Client: Before any edits, I want to know which surface this 94-residue minibinder covers on its target, the TfoX N-terminal domain-containing protein from Bacteriovoracales. These are the two starting sequences.
Target: MSELYEFVKKRTANFSDTSYRKLYGLNSIYLGNLPFIVISSNEQIVVKVDDFETRKVILKVPHVIEWVLDDKLMENWLLLPDTFNKKKNKLSPVLEMAYKSFLHPKKEKKVKKKKSKTRGKTIKQEVVVSDEKSPSILRRFITFVSR
Starting binder: NRRKERGKEFIEFVLEILDILAPYGDQQPYKDLAKEVKPDDLDALMLLGMVVLDEIEKIIEKYEEDKEKKKELKKELKEARKALEKAYEKALNN

Here is the predicted structure of the unmutated complex.
């Protein structure tokens, strides 16, 4: 079939619950029962990115556009330029961002903390990302990129 | 070459961040990703930075229990994303 499809399958092999189906007559990759990737008829990678802020970031990459299929805007789908087909170092970050967006579709705070009856208890872990008297890693990040 | 050298420095900084994050989860997949990024590829560098910030966000959400500290860290996270976007746009226009 498509060398591109096989390449993308390889890049997503470590994602949970992958399966391979047709969507709109096109080769696709599903995560569970939800579509995640489509290979367009023009041999371009189309990826679903559910988180709006994540989609905005990826759209800043030149020639990434929203996917239009049969004159209809396909909500949350991004068409990647064919330069991504050859560059795993660009594709892999995009796939990672899209996968995290799939796992956490809404990063809005919500109050339904009703995970009672969960048997898997996460052990308590104190999170200290920064030292009191030194800049946080986020502040260091800001300083570094702003230089 | 100046762009390539700055890209190398950014990748090394990302690897340092991932080492700092190691107590909070397995960072090896992100370290492997960072080592694949070419230091003169601005798009890949920007995307790598966003992946790292997403991992920091996950760790803050999972492990920071102090509401005021979490709020401050999330504000800094938003600033970090904006700073990275701005640096990327500036580099593209140079």
């Amino acid at each position: 079939m498509s060398e591109l499809y096989e390449f993308v399958k390889k890049r997503t092999a470590n994602f949970s619950d992958t399966s391979y189906r047709k969507l709109y007559g096109l080769n696709s990759i599903y995560l569970g029962n939800l579509p995640f990737i489509v290979i367009s008829s023009n041999e371009q990678i189309v990826v679903k990115v559910d988180d709006f802020e994540t989609r905005k970031v990826i759209l800043k990459v030149p020639h990434v556009i929203e996917w239009v299929l049969d004159d209809k805007l396909m909500e949350n789908w991004l068409l990647l330029p064919d330069t991504f087909n050859k560059k795993k170092n660009k594709l892999s970050p995009v796939l990672e961002m899209a996968y995290k967006s799939f796992l956490h579709p809404k990063k809005e705070k919500k109050v339904k903390k009703k995970k009672s009856k969960t048997r898997g208890k996460t052990i308590k872990q104190e999170v200290v990302v920064s030292d009191e008297k030194s800049p946080s890693i986020l502040r260091r990040f800001i300083t570094f990129v702003s230089r | 070459n100046r762009r390539k050298e700055r890209g190398k420095e950014f990748i090394e900084f990302v690897l340092e961040i991932l080492d700092i994050l190691a107590p909070y989860g397995d960072q090896q997949p992100y370290k492997d990703l960072a080592k694949e990024v070419k230091p003169d590829d601005l798009d890949a560098l920007m995307l790598l930075g966003m992946v790292v910030l997403d991992e920091i966000e996950k760790i803050i959400e999972k492990y920071e229990e102090d509401k005021e500290k979490k709020k401050e860290l999330k504000k800094e996270l938003k600033e970090a994303r904006k700073a990275l976007e701005k640096a990327y746009e500036k580099a593209l226009n140079n």

Consultant: It covers two greasy patches with a charged rim. One runs from V57 and V61 across to P93, V94 and M97 on the target. The other is the target's C-terminal helix, with I137, L138, F141, I142, F144 and V145. Lysines and arginines, among them K60, K90, K100, R139 and R140, sit around both. In the starting model, binder helix 1 lays F10 and F13 on the C-terminal helix, helix 3 sets L47 and M50 on the first patch and L53 on F141, and helix 4 runs along L138, I142 and V145. Helix 2 reaches the first patch through Y30 and L33. All of this is computed: the structures are models, and each change in binding is a structure predictor's judgement, not a laboratory measurement.

Client: Start with helix 2, where L33 rests on the target's S92 and P93. Would the L33F variant hurt the binder's grip on the target?

Consultant: No, it is predicted to improve it, so L33F is carried forward into the reference. F33 leaves S92 and P93 and settles against K60, V61 and P62. The binder moves in the model, bringing P29 and Y30 onto P62, while Y30 gives up K100 and D41 gives up K90. A likely reason is that a broad aromatic ring suits the nonpolar V61 and P62, though the shift means the ring may not be the whole story.

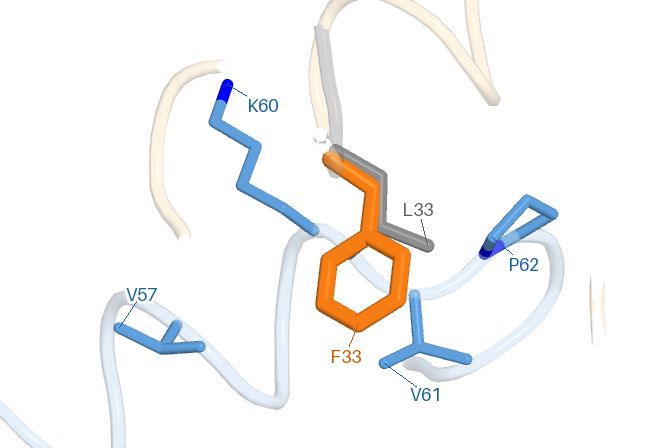
Close-up of L33F, with the old side chain gray, the new one orange and the target's V57, K60, V61 and P62 blue; the old binder is laid onto the new pose. Each close-up shows one of several predicted models, with close polar atoms joined by dashes; the text follows the consensus of the predictions, so the two can differ.

Client: Next, a pair: I60F on helix 3, where I60 just grazes the target's L138, and A83W on helix 4, where A83 sits against I142. Is the I60F and A83W variant a weaker or stronger partner for the target?

Consultant: Weaker, by prediction, so the reference stays as it was. On paper the contacts grow: F60 now rests on L138, and W83 keeps I142 and adds S146. The contact list therefore doesn't explain the loss. Crowding from two much larger side chains is a possible cause, but the pair can't be separated here.

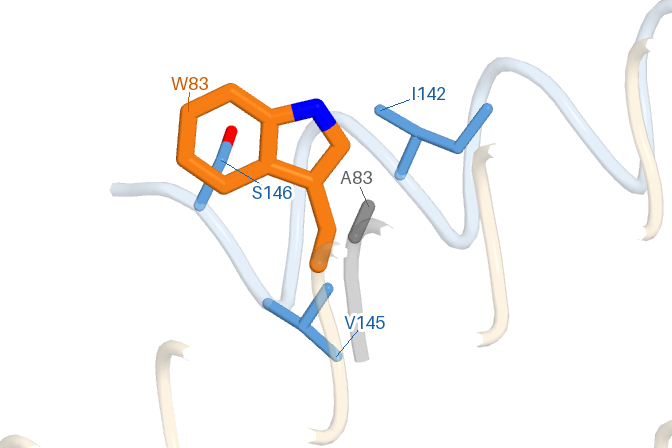
Close-up of A83W, with the target's I142, V145 and S146.

Client: I20 on helix 1 touches the target's V128 and I137. Predict the outcome of I20N on complex formation with the target.

Consultant: Complex formation is predicted to be unaffected, and the reference is unchanged. N20 loses V128 and keeps only a faint touch on I137 and R140. Asparagine is polar and a poor match for those nonpolar neighbours, so the contact I20 made probably contributes little.

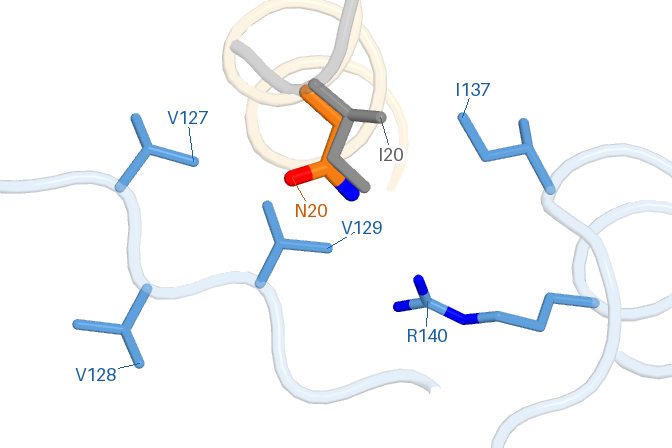
Close-up of I20N, with the target's V127, V128, V129, I137 and R140.

Client: One turn earlier on helix 1, I17 also sits on the target's I137. Quick q: does I17L make the binder bind the target better?

Consultant: No, predicted binding stays about the same, and the reference stands. L17 holds I137 and also reaches F141. Elsewhere, L21 meets I137 and E57 forms a salt bridge with K87. Leucine and isoleucine are alike in size and greasiness, which probably explains why so little changes.

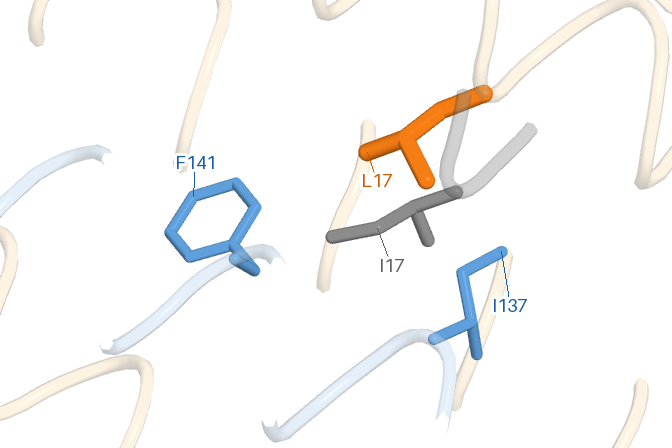
Close-up of I17L, with the target's I137 and F141.

Client: Another pair: Y24F on helix 1, where Y24 has no lasting contact with the target, and D43P near the start of helix 3. D43 lies on P93 and M97, pairs with K100, and sits uncomfortably near the acidic E96. Would this variant hurt the binder's grip on the target?

Consultant: No, the grip is expected to hold steady, and the reference is kept. F24 still touches nothing. P43 loses the salt bridge to K100 but stays against P93, E96 and M97. Losing an attraction and a repulsion together may roughly cancel out.

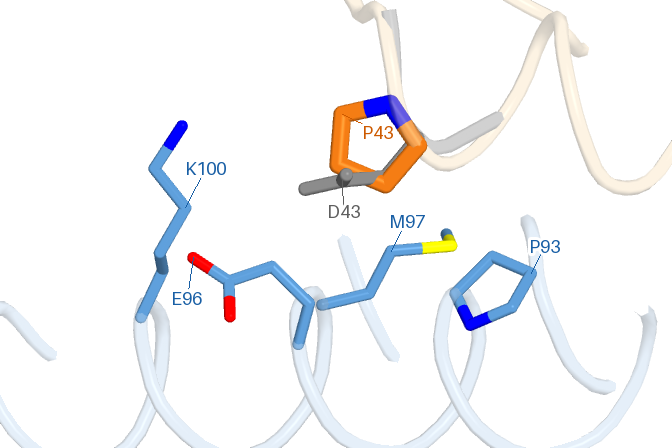
Close-up of D43P, with the target's P93, E96, M97 and K100.

Client: F10 on helix 1 spans the target's F141, F144 and V145. Is the F10L variant a weaker or stronger partner for the target?

Consultant: Apparently neither, according to the model, so F10 remains in the reference. L10 keeps F144 but lets go of F141 and V145, while E57 picks up a salt bridge with K87. Leucine is smaller but still nonpolar, which may be enough at this spot.

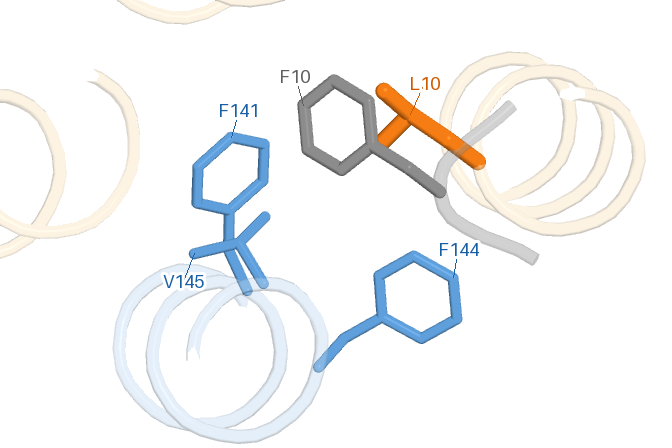
Close-up of F10L, with the target's F141, F144 and V145.

Client: Now F13M with L47Q. F13 on helix 1 lies over the target's R140, F141 and F144; L47 on helix 3 sits among V61, F84, K90 and V94. Predict the outcome of this pair on complex formation with the target.

Consultant: Complex formation is predicted to be strongly disfavoured, and the reference is untouched. The model can no longer place the binder reliably, so there are no new contacts worth reading. L47Q puts a polar group into a mostly greasy pocket, and F13M removes an aromatic ring from the C-terminal helix. Either could plausibly do harm, and nothing here tells them apart.

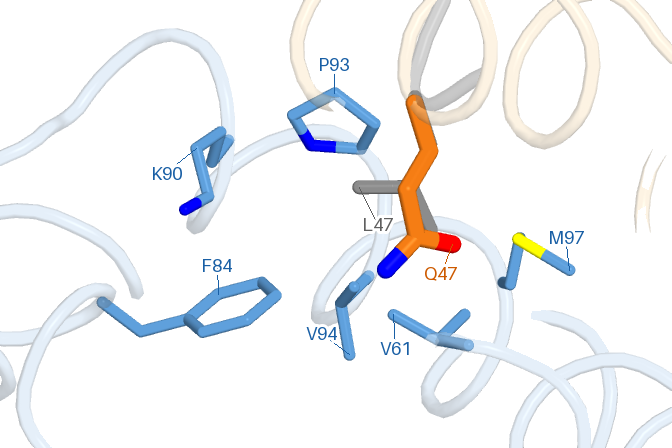
Close-up of L47Q, the variant laid onto the earlier design's pose, with the target's V61, F84, K90, P93, V94 and M97.

Client: Consider the charges facing the target's C-terminal helix: E16 on helix 1 pairs with R140, and E79 on helix 4 pairs with R139. Quick q: does E16A with E79A make the binder bind the target better?

Consultant: No, predicted binding stays about the same, and both glutamates remain in the reference. Both salt bridges disappear. A16 touches nothing, A79 only brushes I142, and neighbouring A80 loses F141. Charge pairs that water can reach often add little net binding, which may be the case here.

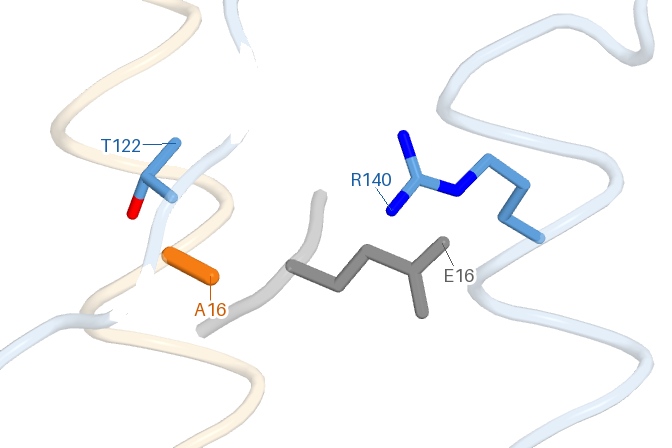
Close-up of E16A, with the target's T122 and R140.

Client: Back to helix 3, with D43N and M50Q. D43 has the contacts described earlier, and M50 lies against the target's N89. Would this variant hurt the binder's grip on the target?

Consultant: No, the model expects it to hold, and the reference doesn't change. N43 stays on P93 and M97 without the bridge to K100 or the clash of charge with E96, much as proline did. Q50 keeps N89, a polar neighbour that a polar glutamine should suit.

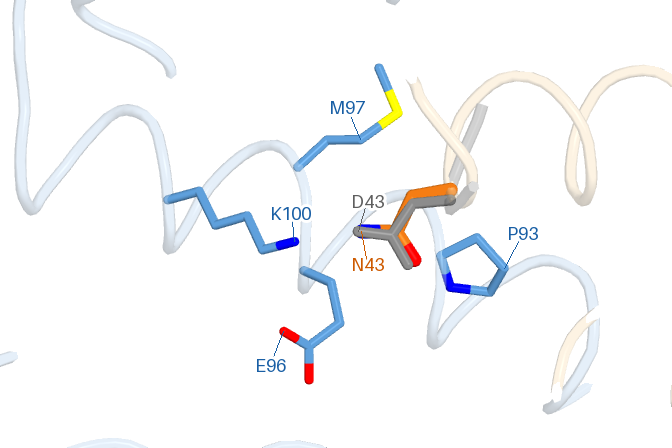
Close-up of D43N, with the target's P93, E96, M97 and K100.

Client: Two residues away from the target: Q27M on helix 2 and K82E on helix 4. Is this variant a weaker or stronger partner for the target?

Consultant: Neither, as far as the prediction shows, so the reference is kept. M27 and E82 touch the target no more than Q27 and K82 did. Small changes appear elsewhere: L47 gains P93, D54 gains K90, and E36 loses V57. Replacements outside the interface would be expected to matter little.

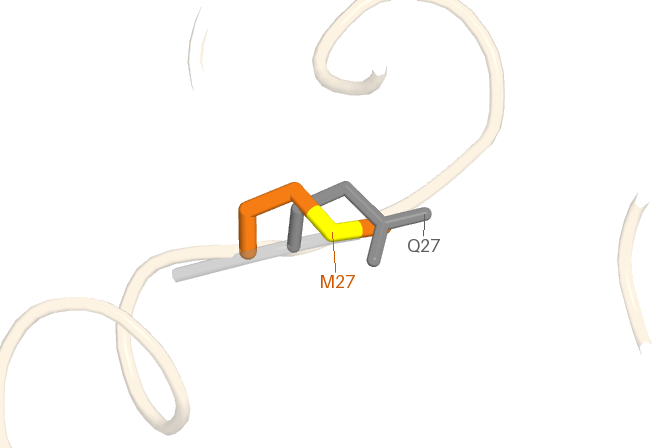
Close-up of Q27M, where no target residue is close enough to be drawn.

Client: L53, in the middle of helix 3, rests on the target's F141. Predict the outcome of L53M on complex formation with the target.

Consultant: It is predicted to leave complex formation unaffected, and the reference keeps L53. M53 holds the same contact with F141. Both side chains are nonpolar and similar in size, so the swap probably costs nothing.

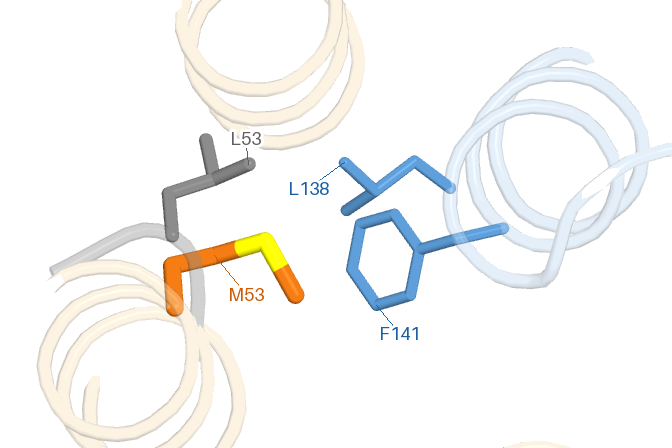
Close-up of L53M, with the target's L138 and F141.

Client: Same position with a charge, plus one on helix 4: L53K and A83R. A83 is the small residue against the target's I142. Quick q: does this pair make the binder bind the target better?

Consultant: No, it is predicted to bind worse, and the reference stays. K53 and R83 both lose their target contacts, and the binder takes up a different pose. Long, positively charged side chains are a poor match for F141 and I142, and they face a target already rich in positive charge. The pair doesn't show which replacement matters more.

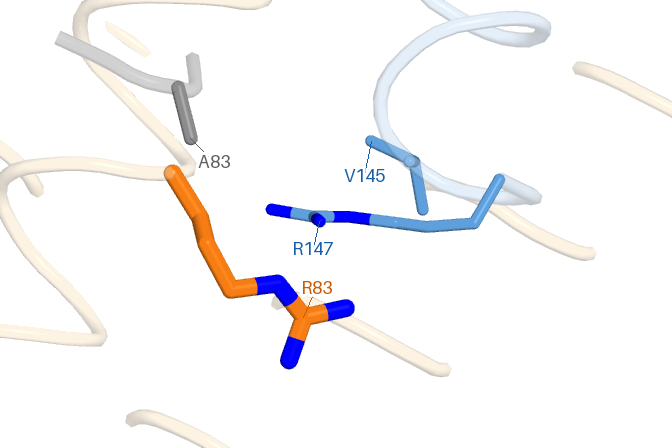
Close-up of A83R, the old binder laid onto the new pose, with the target's V145 and R147.

Client: Return to the two glutamates, now as E16D and E79H. Would this variant hurt the binder's grip on the target?

Consultant: No, binding is predicted to hold steady, and the reference is unchanged. D16 keeps its charge but, being shorter, no longer pairs with R140. H79 loses R139 and only skims I142. M46 gives up N89 and A80 gives up F141, while E57 gains a salt bridge with K87. As with the alanines, losing these two rim charge pairs seems affordable.

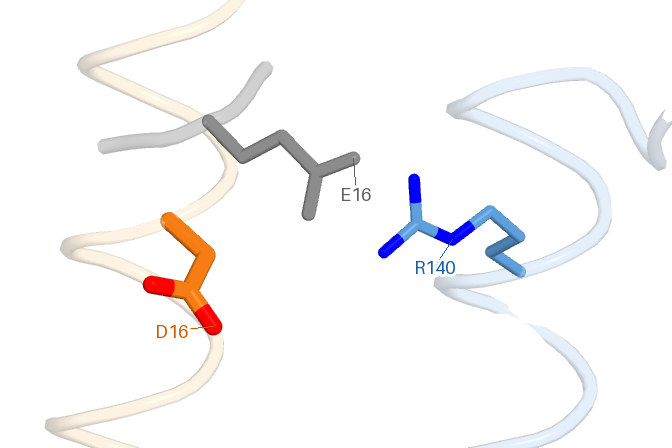
Close-up of E16D, with the target's R140.

Client: K35E and L53R next. K35 on helix 2 hardly reaches the target's S116, and L53 is the residue on F141. Is this variant a weaker or stronger partner for the target?

Consultant: Much weaker, by prediction, so the reference is retained. E35 and R53 make no lasting contact, and the binder shifts. F10 loses F141 and V145, and F13 loses R140, although F33 gains V57 and L47 gains P93. Putting a charge where L53 met an aromatic ring is the likelier culprit, but K35E came with it, so that remains an inference.

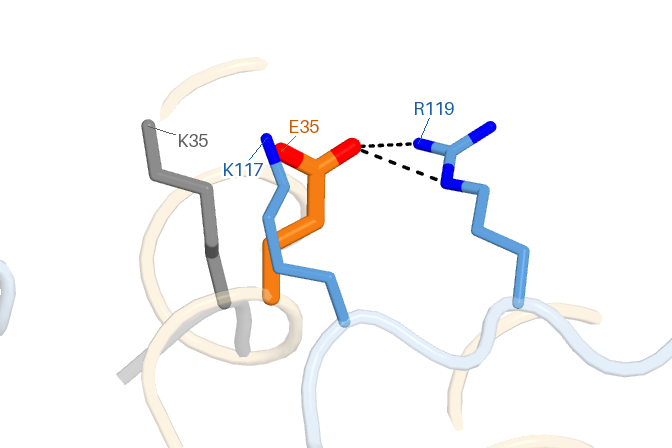
Close-up of K35E, the old binder laid onto the new pose, with the target's K117 and R119.

Client: P29D on helix 2, where P29 meets the target's P62, and A80Y on helix 4, where A80 nestles against F141 and I142. Predict the outcome of this pair on complex formation with the target.

Consultant: Complex formation is predicted to be disfavoured, and neither replacement is adopted. D29 stays on P62, but Y80 loses I142 and only grazes L138 and F141. The binder moves, and helix 1 suffers: R6 and E9 lose R147, and F13 loses F144. Tyrosine may simply be too large where alanine fitted, though P29D can't be cleared.

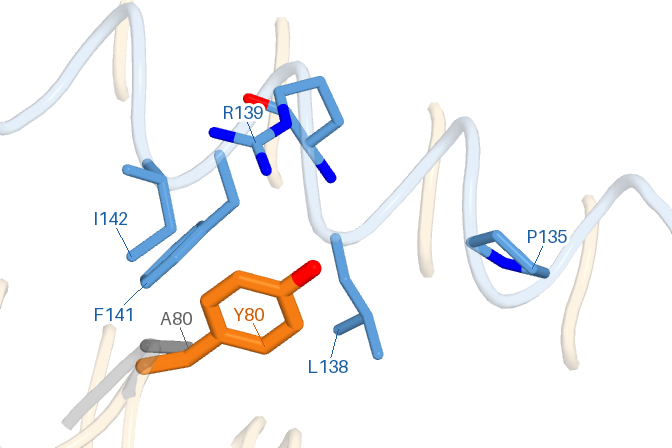
Close-up of A80Y, with the target's P135, L138, R139, F141 and I142.

Client: M50 again, on the target's N89, now as M50F, together with L92K near the end of helix 4, where L92 touches nothing. Quick q: does this pair make the binder bind the target better?

Consultant: Yes, predicted binding goes up, and both replacements join L33F in the reference. Their own contacts don't explain why: F50 still lies on N89, and K92 is as free of the target as L92 was. Around them, L47 gains P93, D43 gains E96 and D54 gains K90, while M46 loses N89 and P93 and E9 loses R147. The credit belongs to the pair, not to either one.

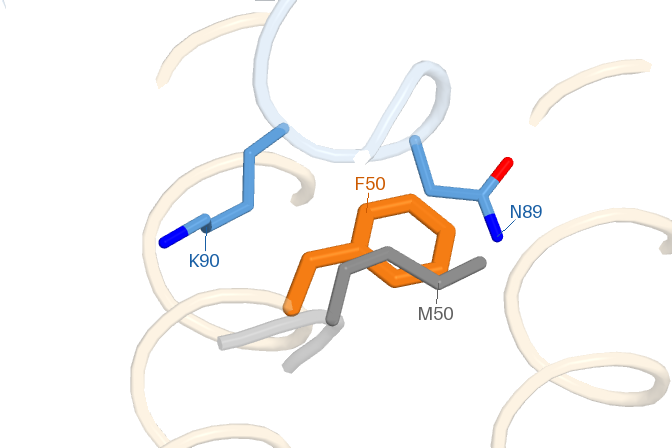
Close-up of M50F, with the target's N89 and K90.

Client: On helix 2, E36 pairs with the target's K56 and K114 and lies along K60. Would the E36A variant hurt the binder's grip on the target?

Consultant: No, the grip is predicted to be unchanged, and E36 stays in the reference. A36 keeps K60 but gives up both salt bridges, and L47 loses V61. The charge pairs again look dispensable, perhaps because water offsets much of their value.

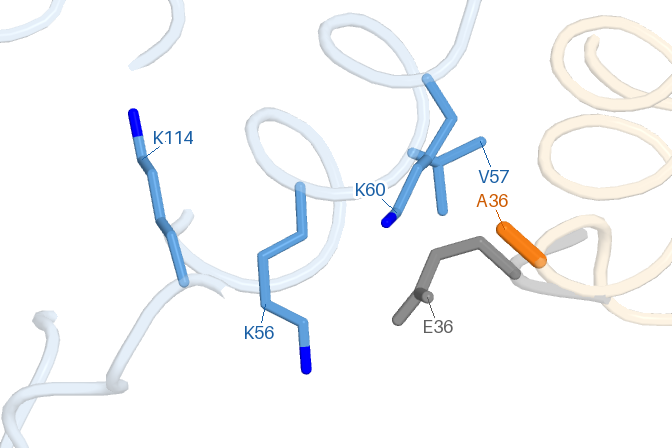
Close-up of E36A, with the target's K56, V57, K60 and K114.

Client: And I20 once more, now sitting on the target's I137 alone. Is the I20E variant a weaker or stronger partner for the target?

Consultant: Apparently neither, on the model's reading, so I20 is kept. E20 stays on I137 and forms a salt bridge with R140, but E16 loses its own bridge to that same arginine. One acidic partner seems to replace another, which would fit the lack of change.

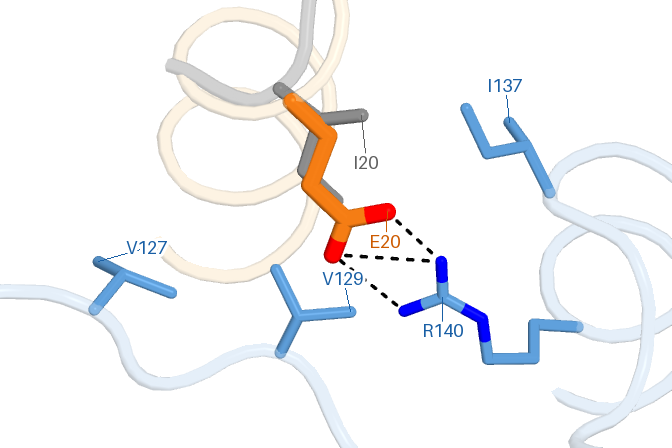
Close-up of I20E, with the target's V127, V129, I137 and R140.

Client: Which design leads overall, and what separates it from the start?

Consultant: The overall best is the starting binder with L33F, M50F and L92K. It is predicted to bind far better than the start, with a confidently modelled interface, though whether it binds in reality is unknown.
Final binder: NRRKERGKEFIEFVLEILDILAPYGDQQPYKDFAKEVKPDDLDALMLLGFVVLDEIEKIIEKYEEDKEKKKELKKELKEARKALEKAYEKAKNN

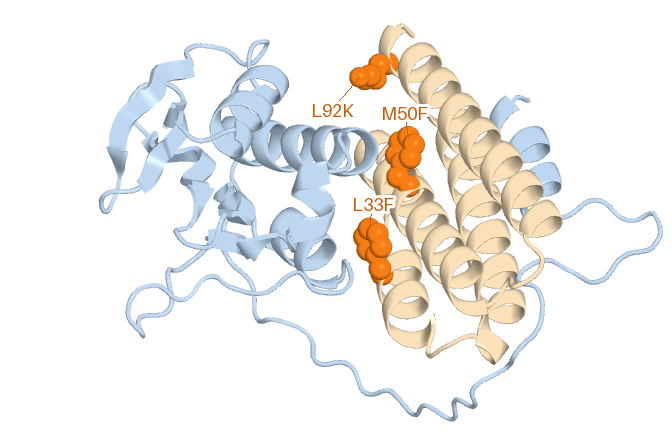
The whole final complex, target pale blue and binder pale orange, with the side chains that differ from the start (F33, F50 and K92) as orange spheres.

Client: So what does this target want from a binder?

Consultant: The predictions favor nonpolar side chains over its two greasy patches. At position 33, an aromatic ring against V61 and P62 is the clearest gain. Position 53 should stay nonpolar to meet F141: leucine and methionine do equally well, while both variants that put a positive charge there lose. L47, among V61, F84, P93 and V94, and F13, on F141 and F144, are best left alone, although they were only tested together. At position 10, leucine serves as well as phenylalanine.

Keep positions 80 and 83 small beside F141 and I142. Every variant with a bulkier residue there is predicted to be worse, though always with a second replacement. Phenylalanine at 50 looks favorable, but only alongside L92K.

The rim is forgiving. Acidic residues at 16, 36, 43 and 79 can pair with the target's lysines and arginines, yet losing those pairs costs little in the predictions. Position 20 even accepts polar or acidic replacements. What to avoid is positive charge or excess bulk where the binder meets the greasy C-terminal helix.